The target was a bacterial reactive intermediate/imine deaminase, and the binder was a 93-residue minibinder. All structures and binding outcomes described here were computed, not measured.

Target sequence: MARPGSSGLARVILFLSGQIGNVPGTRQLADTGIAGQTRQALDNITAVLTSAGSSLDRAVKCTVFLADIKDYAAMNIVYATYFPKDPPARSMVAGSGLALGARVEIECLAVAGS

Starting binder sequence: SDRVGLPLSDNVEIVLFALDGDGLEVDARWRAPSPDAAPPPDAVMVEIDELSPDRWELRFRFRTADGRTERVLVRVRRDGPDRFTPTIVSRSQ

Backbone model:
């Protein structure tokens, strides 16, 4: 039921916290390598989006943080497999000091149900 | 580009700004309590309800550091082309 004073149109936006490649519910990275960590981070993002009534194909922007810029190519090989069509806008930042010594952290913004 | 920051909790801050002078855009940031903390497997959700060209209600839902789900209602008034005044109206679990 629409709320009083509403135009009847509302936007629902999900701002995901940055996800690293940890085993869900633990402080343990699922893999020591960049490819495995990228897969797990994106799987974690997918799980958060699904639980909130969204999906990875509804992501509109993601920011990738790398501990080491040298990991970019290997990260990107995996990343591209999760966005086969119409990938979200992407920014990339390289630096040091990611949580739990992770090699990658990914933060996404997505839209959700109406 | 005038941006208005509003902390909702120790770990969640929102930022309000105009896009192309007409609408309200919302950004939200989650901050770990320390550099060594794992990010929570969670999201800040906002429902943005435009009541008029100058008034919005924002309904936020997020998990706090202690694991509770928090809901915050923020009303936003436009005071100028790029100026917004947010008010936290209520907070509940």
């Amino acid at each position: 039921m629409a709320r009083p004073g509403s135009s009847g149109l509302a936007r629902v936006i999900l701002f995901l916290s940055g996800q690293i490649g940890n085993v869900p519910g633990t402080r343990q990275l699922a893999d020591t390598g960049i490819a495995g960590q990228t897969r797990q981070a994106l799987d974690n993002i997918t799980a958060v989006l699904t639980s909130a009534g969204s999906s990875l194909d509804r992501a509109v922007k993601c920011t990738v943080f790398l501990a080491d810029i040298k990991d970019y190519a290997a990260m990107n090989i995996v990343y591209a497999t999760y966005f086969p069509k119409d990938p979200p806008a992407r920014s990339m930042v390289a630096g040091s000091g990611l949580a739990l010594g992770a090699r990658v952290e990914i933060e996404c913004l997505a839209v959700a149900g109406s | 580009s005038d941006r208005v920051g509003l902390p909702l909790s120790d770990n969640v801050e929102i930022v309000l700004f105009a896009l192309d002078g007409d609408g309200l855009e919302v950004d939200a940031r989650w901050r770990a309590p320390s550099p060594d903390a794992a990010p929570p497997p969670d999201a800040v959700m906002v429902e943005i309800d435009e009541l008029s060209p100058d008034r919005w209600e924002l309904r936020f839902r997020f998990r706090t550091a202690d694991g509770r789900t928090e809901r915050v209602l923020v009303r936003v008034r436009r005071d100028g082309p790029d100026r917004f005044t947010p008010t936290i109206v209520s907070r509940s679990q």

The site centered on a largely hydrophobic target strand, R11 to L16, and its flanking loops. The binder's third strand paired with it through backbone hydrogen bonds from V44, V46 and I48. The starting design served as the first lead, and all substitution positions refer to the binder.

The first variant combined I to Q at position 48 with R to W at position 59. I48 had packed against target R11, and R59 had lain against the like-charged target R3. The pair presumably made the binder far inferior to the current lead. No reliable pose emerged, leaving the individual effects unresolved.

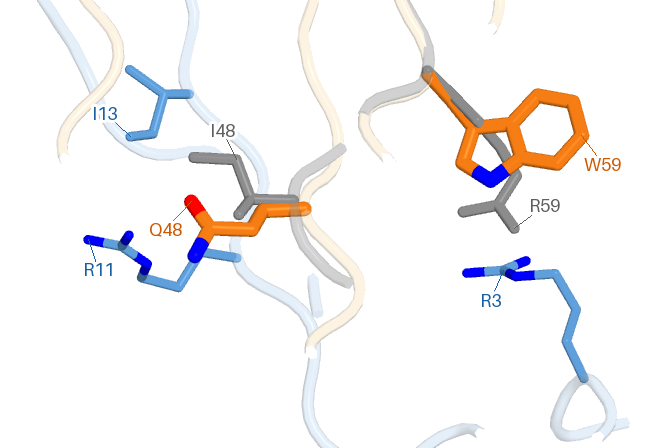
I to Q at position 48 and R to W at position 59, overlaid on the lead's pose near target R3, R11 and I13, with old side chains gray, new ones orange and target residues blue. Here and below, any dashes link polar atoms that lie close in one sampled model; a bond that most other predictions lack is treated as absent in the text.

Next came V to E at position 15, which had no stable target contact, and E to Q at position 47, which had formed a salt bridge with target R3. According to the model, these likely enhanced binding, and the variant became the current lead. Q47 still packed on target A10 and V12, while E15 made no steady contact. Target R3 lost its salt bridges to binder positions 47 and 49, but also its proximity to binder R59, so relieved repulsion may have contributed.

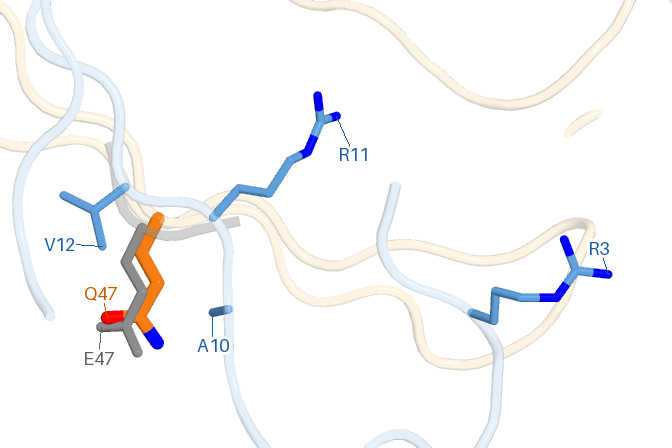
E to Q at position 47, with target R3, A10, R11 and V12.

P to H at position 39 was paired with S to I at position 52. The proline had rested on target G18, and the serine had no stable contact. The pair was predicted to hinder binding severely. The complex could not be modeled confidently, possibly because the proline had helped shape its loop.

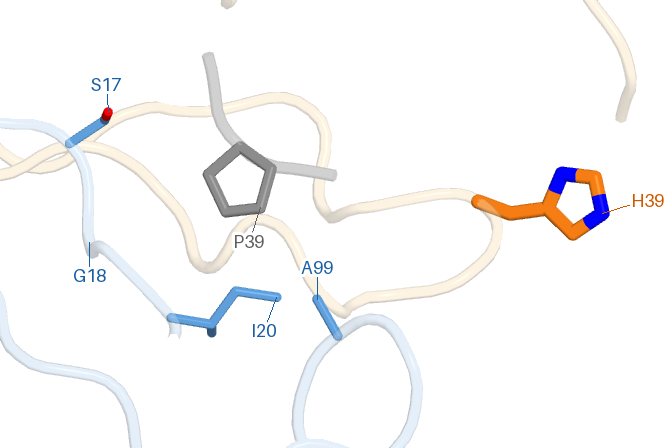
P to H at position 39, overlaid on the lead's pose near target S17, G18, I20 and A99.

Another variant carried L to H at position 24, M to Q at position 45 and Q to E at position 47. The L24 backbone had bonded to target R11, M45 had packed on target V12 and L14, and Q47 on target A10 and V12. The set likely made a far looser binder, with no dependable pose. A polar amide at position 45 may have suited its hydrophobic neighbors poorly.

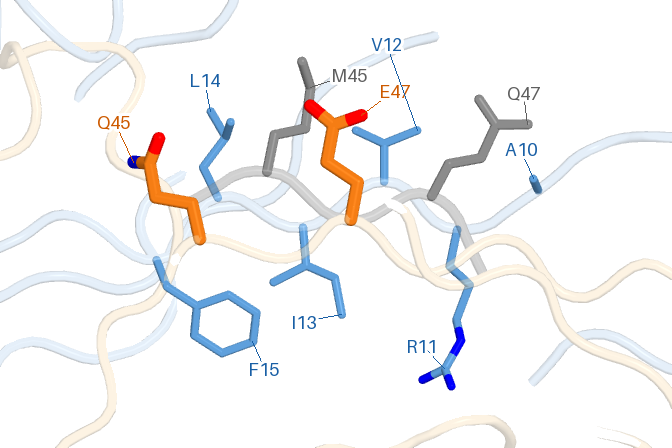
M to Q at position 45 and Q to E at position 47, overlaid on the lead's pose along target A10 to F15.

D to Y at position 27, V to A at position 44 and Q to M at position 47 followed. D27 had grazed target F15, V44 had paired with that residue's backbone, and Q47 had contacted target A10 and V12. This variant was expected to bind much more weakly than the current lead. Its placement was uncertain, though alanine's lower strand propensity offered one possible cause.

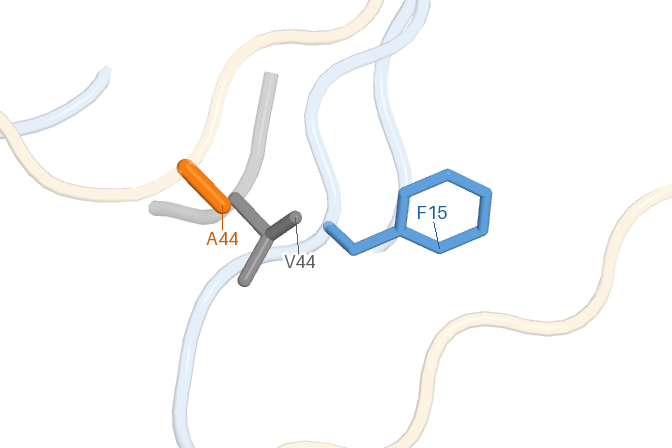
V to A at position 44, overlaid on the lead's pose beside target F15.

D to A at position 27, beside target F15, was then combined with A to G at position 43, which had packed on target L14 and L16. Modeling suggested greatly loosened binding and gave no trustworthy pose. Glycine may have cost both packing and strand rigidity, although the repeated loss of D27 could also have mattered.

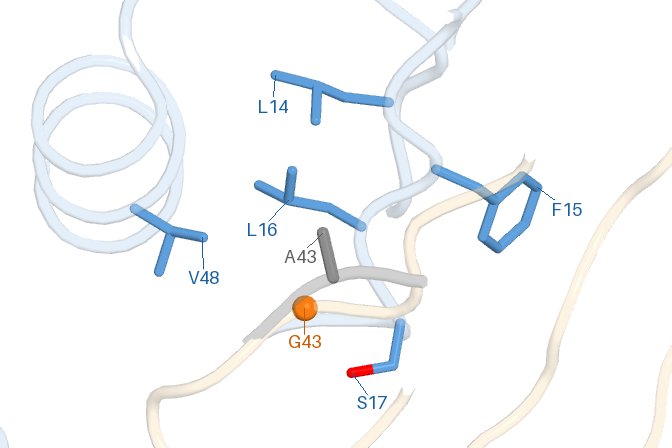
A to G at position 43, with target L14 to S17 and V48.

The next substitutions were N to D at position 11, A to V at position 43 and L to V at position 51. Only A43 had steadily touched the target, at L14 and L16. The variant was presumably superior and became the current lead. V43 kept both contacts and reached target V48, while binder W30 gained packing on target F15 and L16, and binder P39 and P40 each lost a contact. Fuller occupation of the hydrophobic patch was a plausible explanation, though valine was not tested alone.

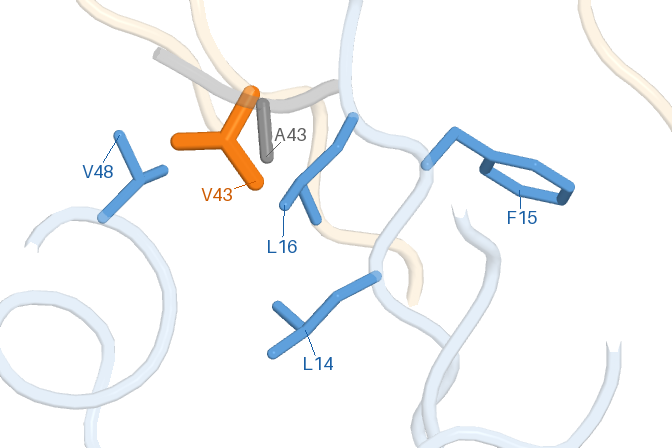
A to V at position 43, with target L14, F15, L16 and V48.

P to I at position 41, which had brushed target S17, accompanied I to V at position 48, which had packed on target R11. The model indicated likely no effect on binding, and neither was retained. I41 reached target V48, while binder V48 lost its packing on target R11 but kept the backbone bond. A smaller β-branched residue apparently sufficed for strand pairing.

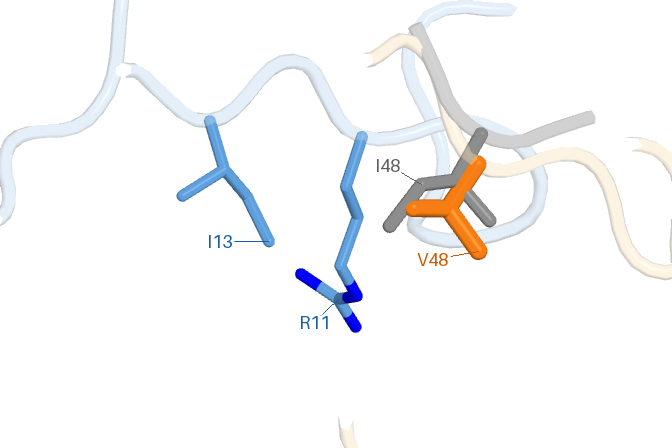
I to V at position 48, with target R11 and I13.

V to I at position 43 and I to W at position 48 enlarged the residues facing target L14, L16 and V48 and target R11, respectively. They were predicted to hinder binding severely, and no credible pose was found. Either side chain may have been too bulky.

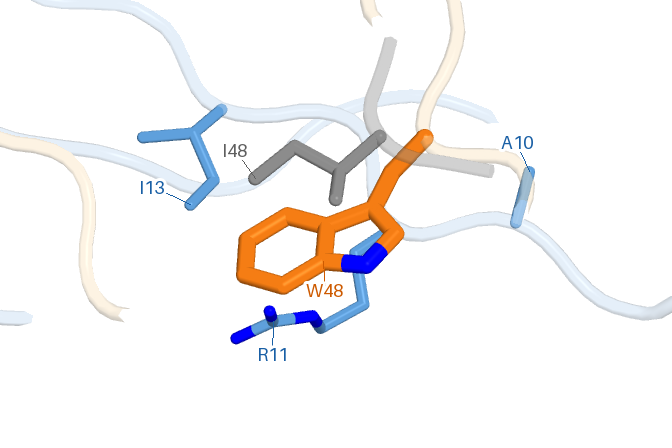
I to W at position 48, overlaid on the lead's pose near target A10, R11 and I13.

A to V at position 28, over target F15, was tried with Q to E at position 47, over target A10 and V12. The binder was likely neither tighter nor looser, and the current lead stood. V28 still packed on target F15, E47 formed a salt bridge with target R3, and binder E50 bonded to target S7. These added contacts brought no evident predicted benefit.

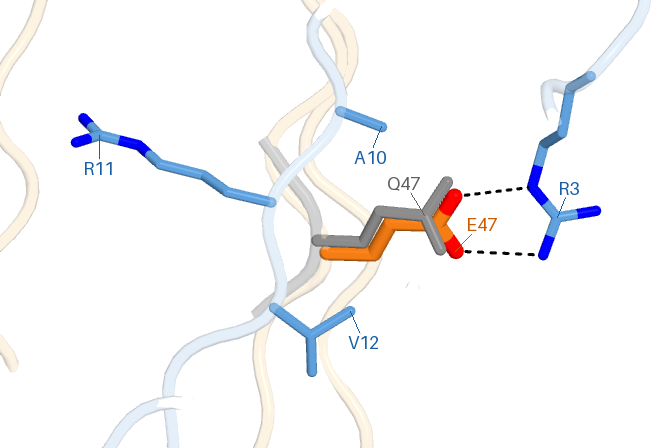
Q to E at position 47, with target R3, A10, R11 and V12.

E to P at position 25 and I to Q at position 48 both replaced partners of target R11, one a salt bridge and the other a packing contact. Much weaker binding was expected, and no pose was reliable. Proline may have disrupted the binder's second strand, while glutamine's second appearance in such a result suggested a poor fit at position 48.

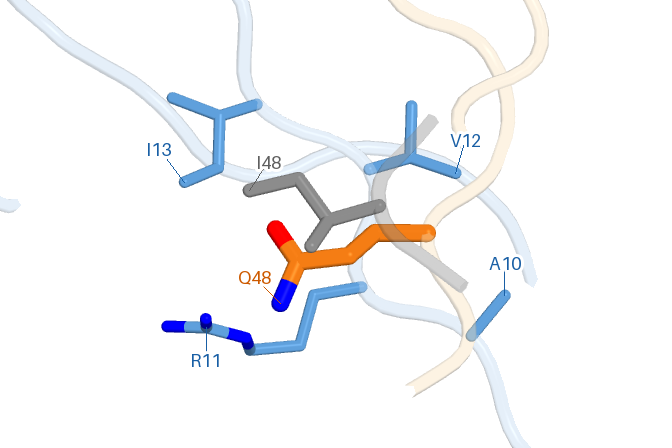
I to Q at position 48, overlaid on the lead's pose along target A10 to I13.

A further variant combined W to Y at position 30, A to P at position 32 and Q to E at position 47. W30 had covered target F15, L16 and S17, A32 had no stable contact, and Q47 had touched target A10 and V12. The modeled complex suggested looser binding. Y30 retained only target S17, and E47 formed no salt bridge, so reduced hydrophobic coverage was a possible cause.

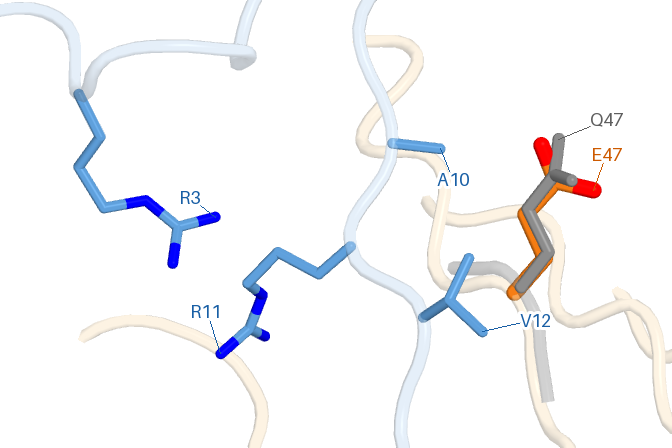
Q to E at position 47, with target R3, A10, R11 and V12.

A to P at position 28 and W to R at position 30 altered residues that had packed on target F15 and, for W30, on L16 and S17. The result was presumably far inferior to the current lead. P28 still met target F15, but R30 only skimmed target F15 and S17, consistent with a charged group suiting this surface poorly.

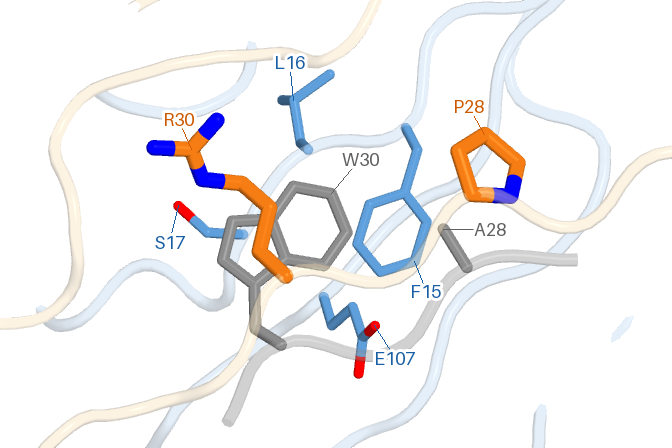
A to P at position 28 and W to R at position 30, with target F15, L16, S17 and E107.

A to P at position 28 recurred with W to F at position 30 and V to L at position 44. All three original residues had contacted target F15. According to the model, binding was likely greatly diminished, with no convincing pose. Proline at position 28 may have distorted its strand in both variants, and leucine lacked valine's strand-favoring β-branch.

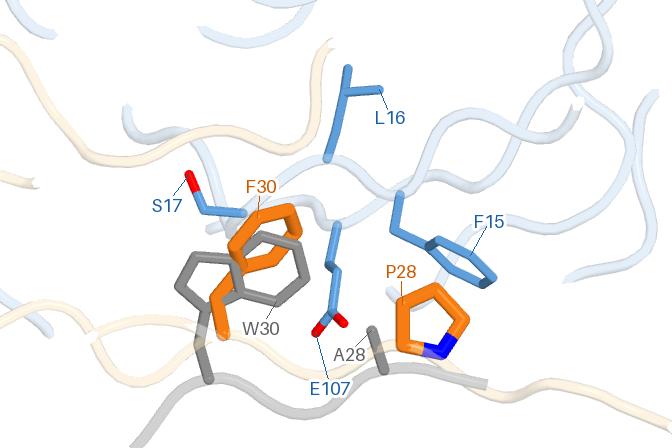
A to P at position 28 and W to F at position 30, overlaid on the lead's pose near target F15, L16, S17 and E107.

E to T at position 25 replaced the salt-bridge partner of target R11, and M to A at position 45 shortened the residue lying on target V12 and L14. The pair was predicted to be binding-neutral and was not kept. T25 made no steady contact, A45 touched the target only lightly, and binder L24 and I48 lost their backbone bonds to target R11. The contacts did not explain this tolerance.

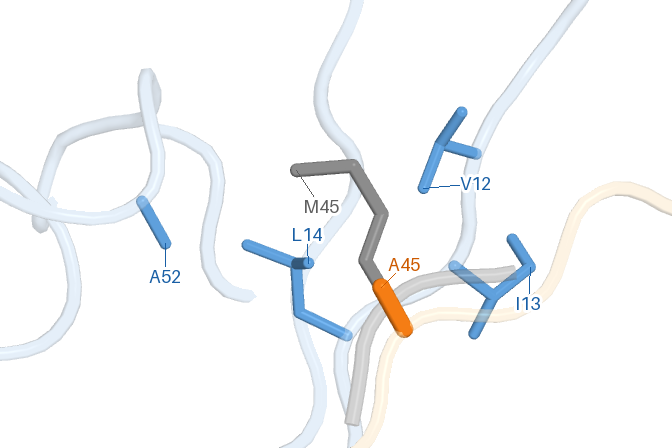
M to A at position 45, with target V12, I13, L14 and A52.

W to P at position 30, over target F15, L16 and S17, was combined with Q to E at position 47, over target A10 and V12. This likely made a tighter binder, which became the current lead. P30 preserved all three contacts, E47 bridged to target R3, and binder P41 gained a backbone bond to target S17 as binder D42 lost one. Because E47 had accompanied no predicted gain earlier, the compact, rigid proline seemed the likelier contributor, although it was never isolated.

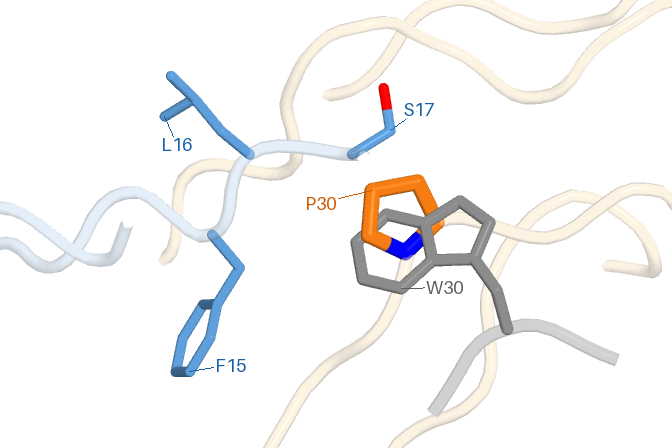
W to P at position 30, with the previous binder overlaid on the variant's pose beside target F15, L16 and S17.

This variant was the best overall, with a confidently modeled interface and predicted binding far better than at the start. It differed by N to D at position 11, V to E at position 15, W to P at position 30, A to V at position 43 and L to V at position 51, with position 47 restored to E.

Final binder sequence: SDRVGLPLSDDVEIELFALDGDGLEVDARPRAPSPDAAPPPDVVMVEIDEVSPDRWELRFRFRTADGRTERVLVRVRRDGPDRFTPTIVSRSQ

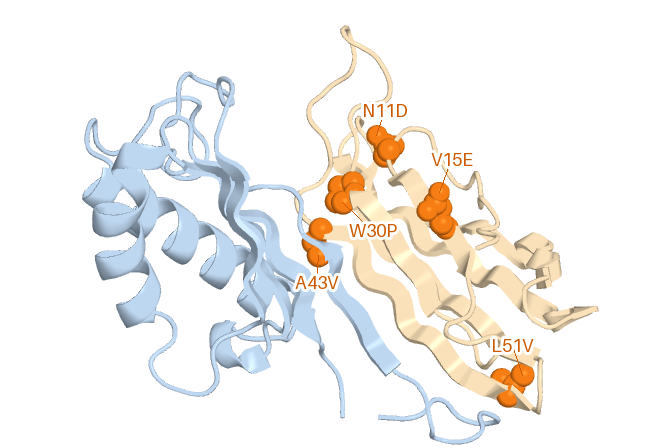
The final complex, with the target pale blue, the binder pale orange and side chains differing from the start as orange spheres.

Overall, the predictions favored an extended binder edge whose positions 42, 44, 46 and 48 paired with the backbone of target S17, F15, I13 and R11. They favored valine at position 44, isoleucine or valine at position 48, and valine at position 43 against target L14, L16 and V48. Over target F15, the preferred side chains were compact and nonpolar: alanine or valine at position 28 and proline at position 30. Position 47 accepted glutamate or glutamine, position 45 accepted methionine or alanine, and the salt bridges to target R3 and R11 appeared dispensable. The substitutions to avoid, each seen only in combination, included glutamine or tryptophan at position 48, glycine at position 43, glutamine at position 45, proline at position 25 or 28, arginine at position 30, and the replacements tried for D27, P39 and V44.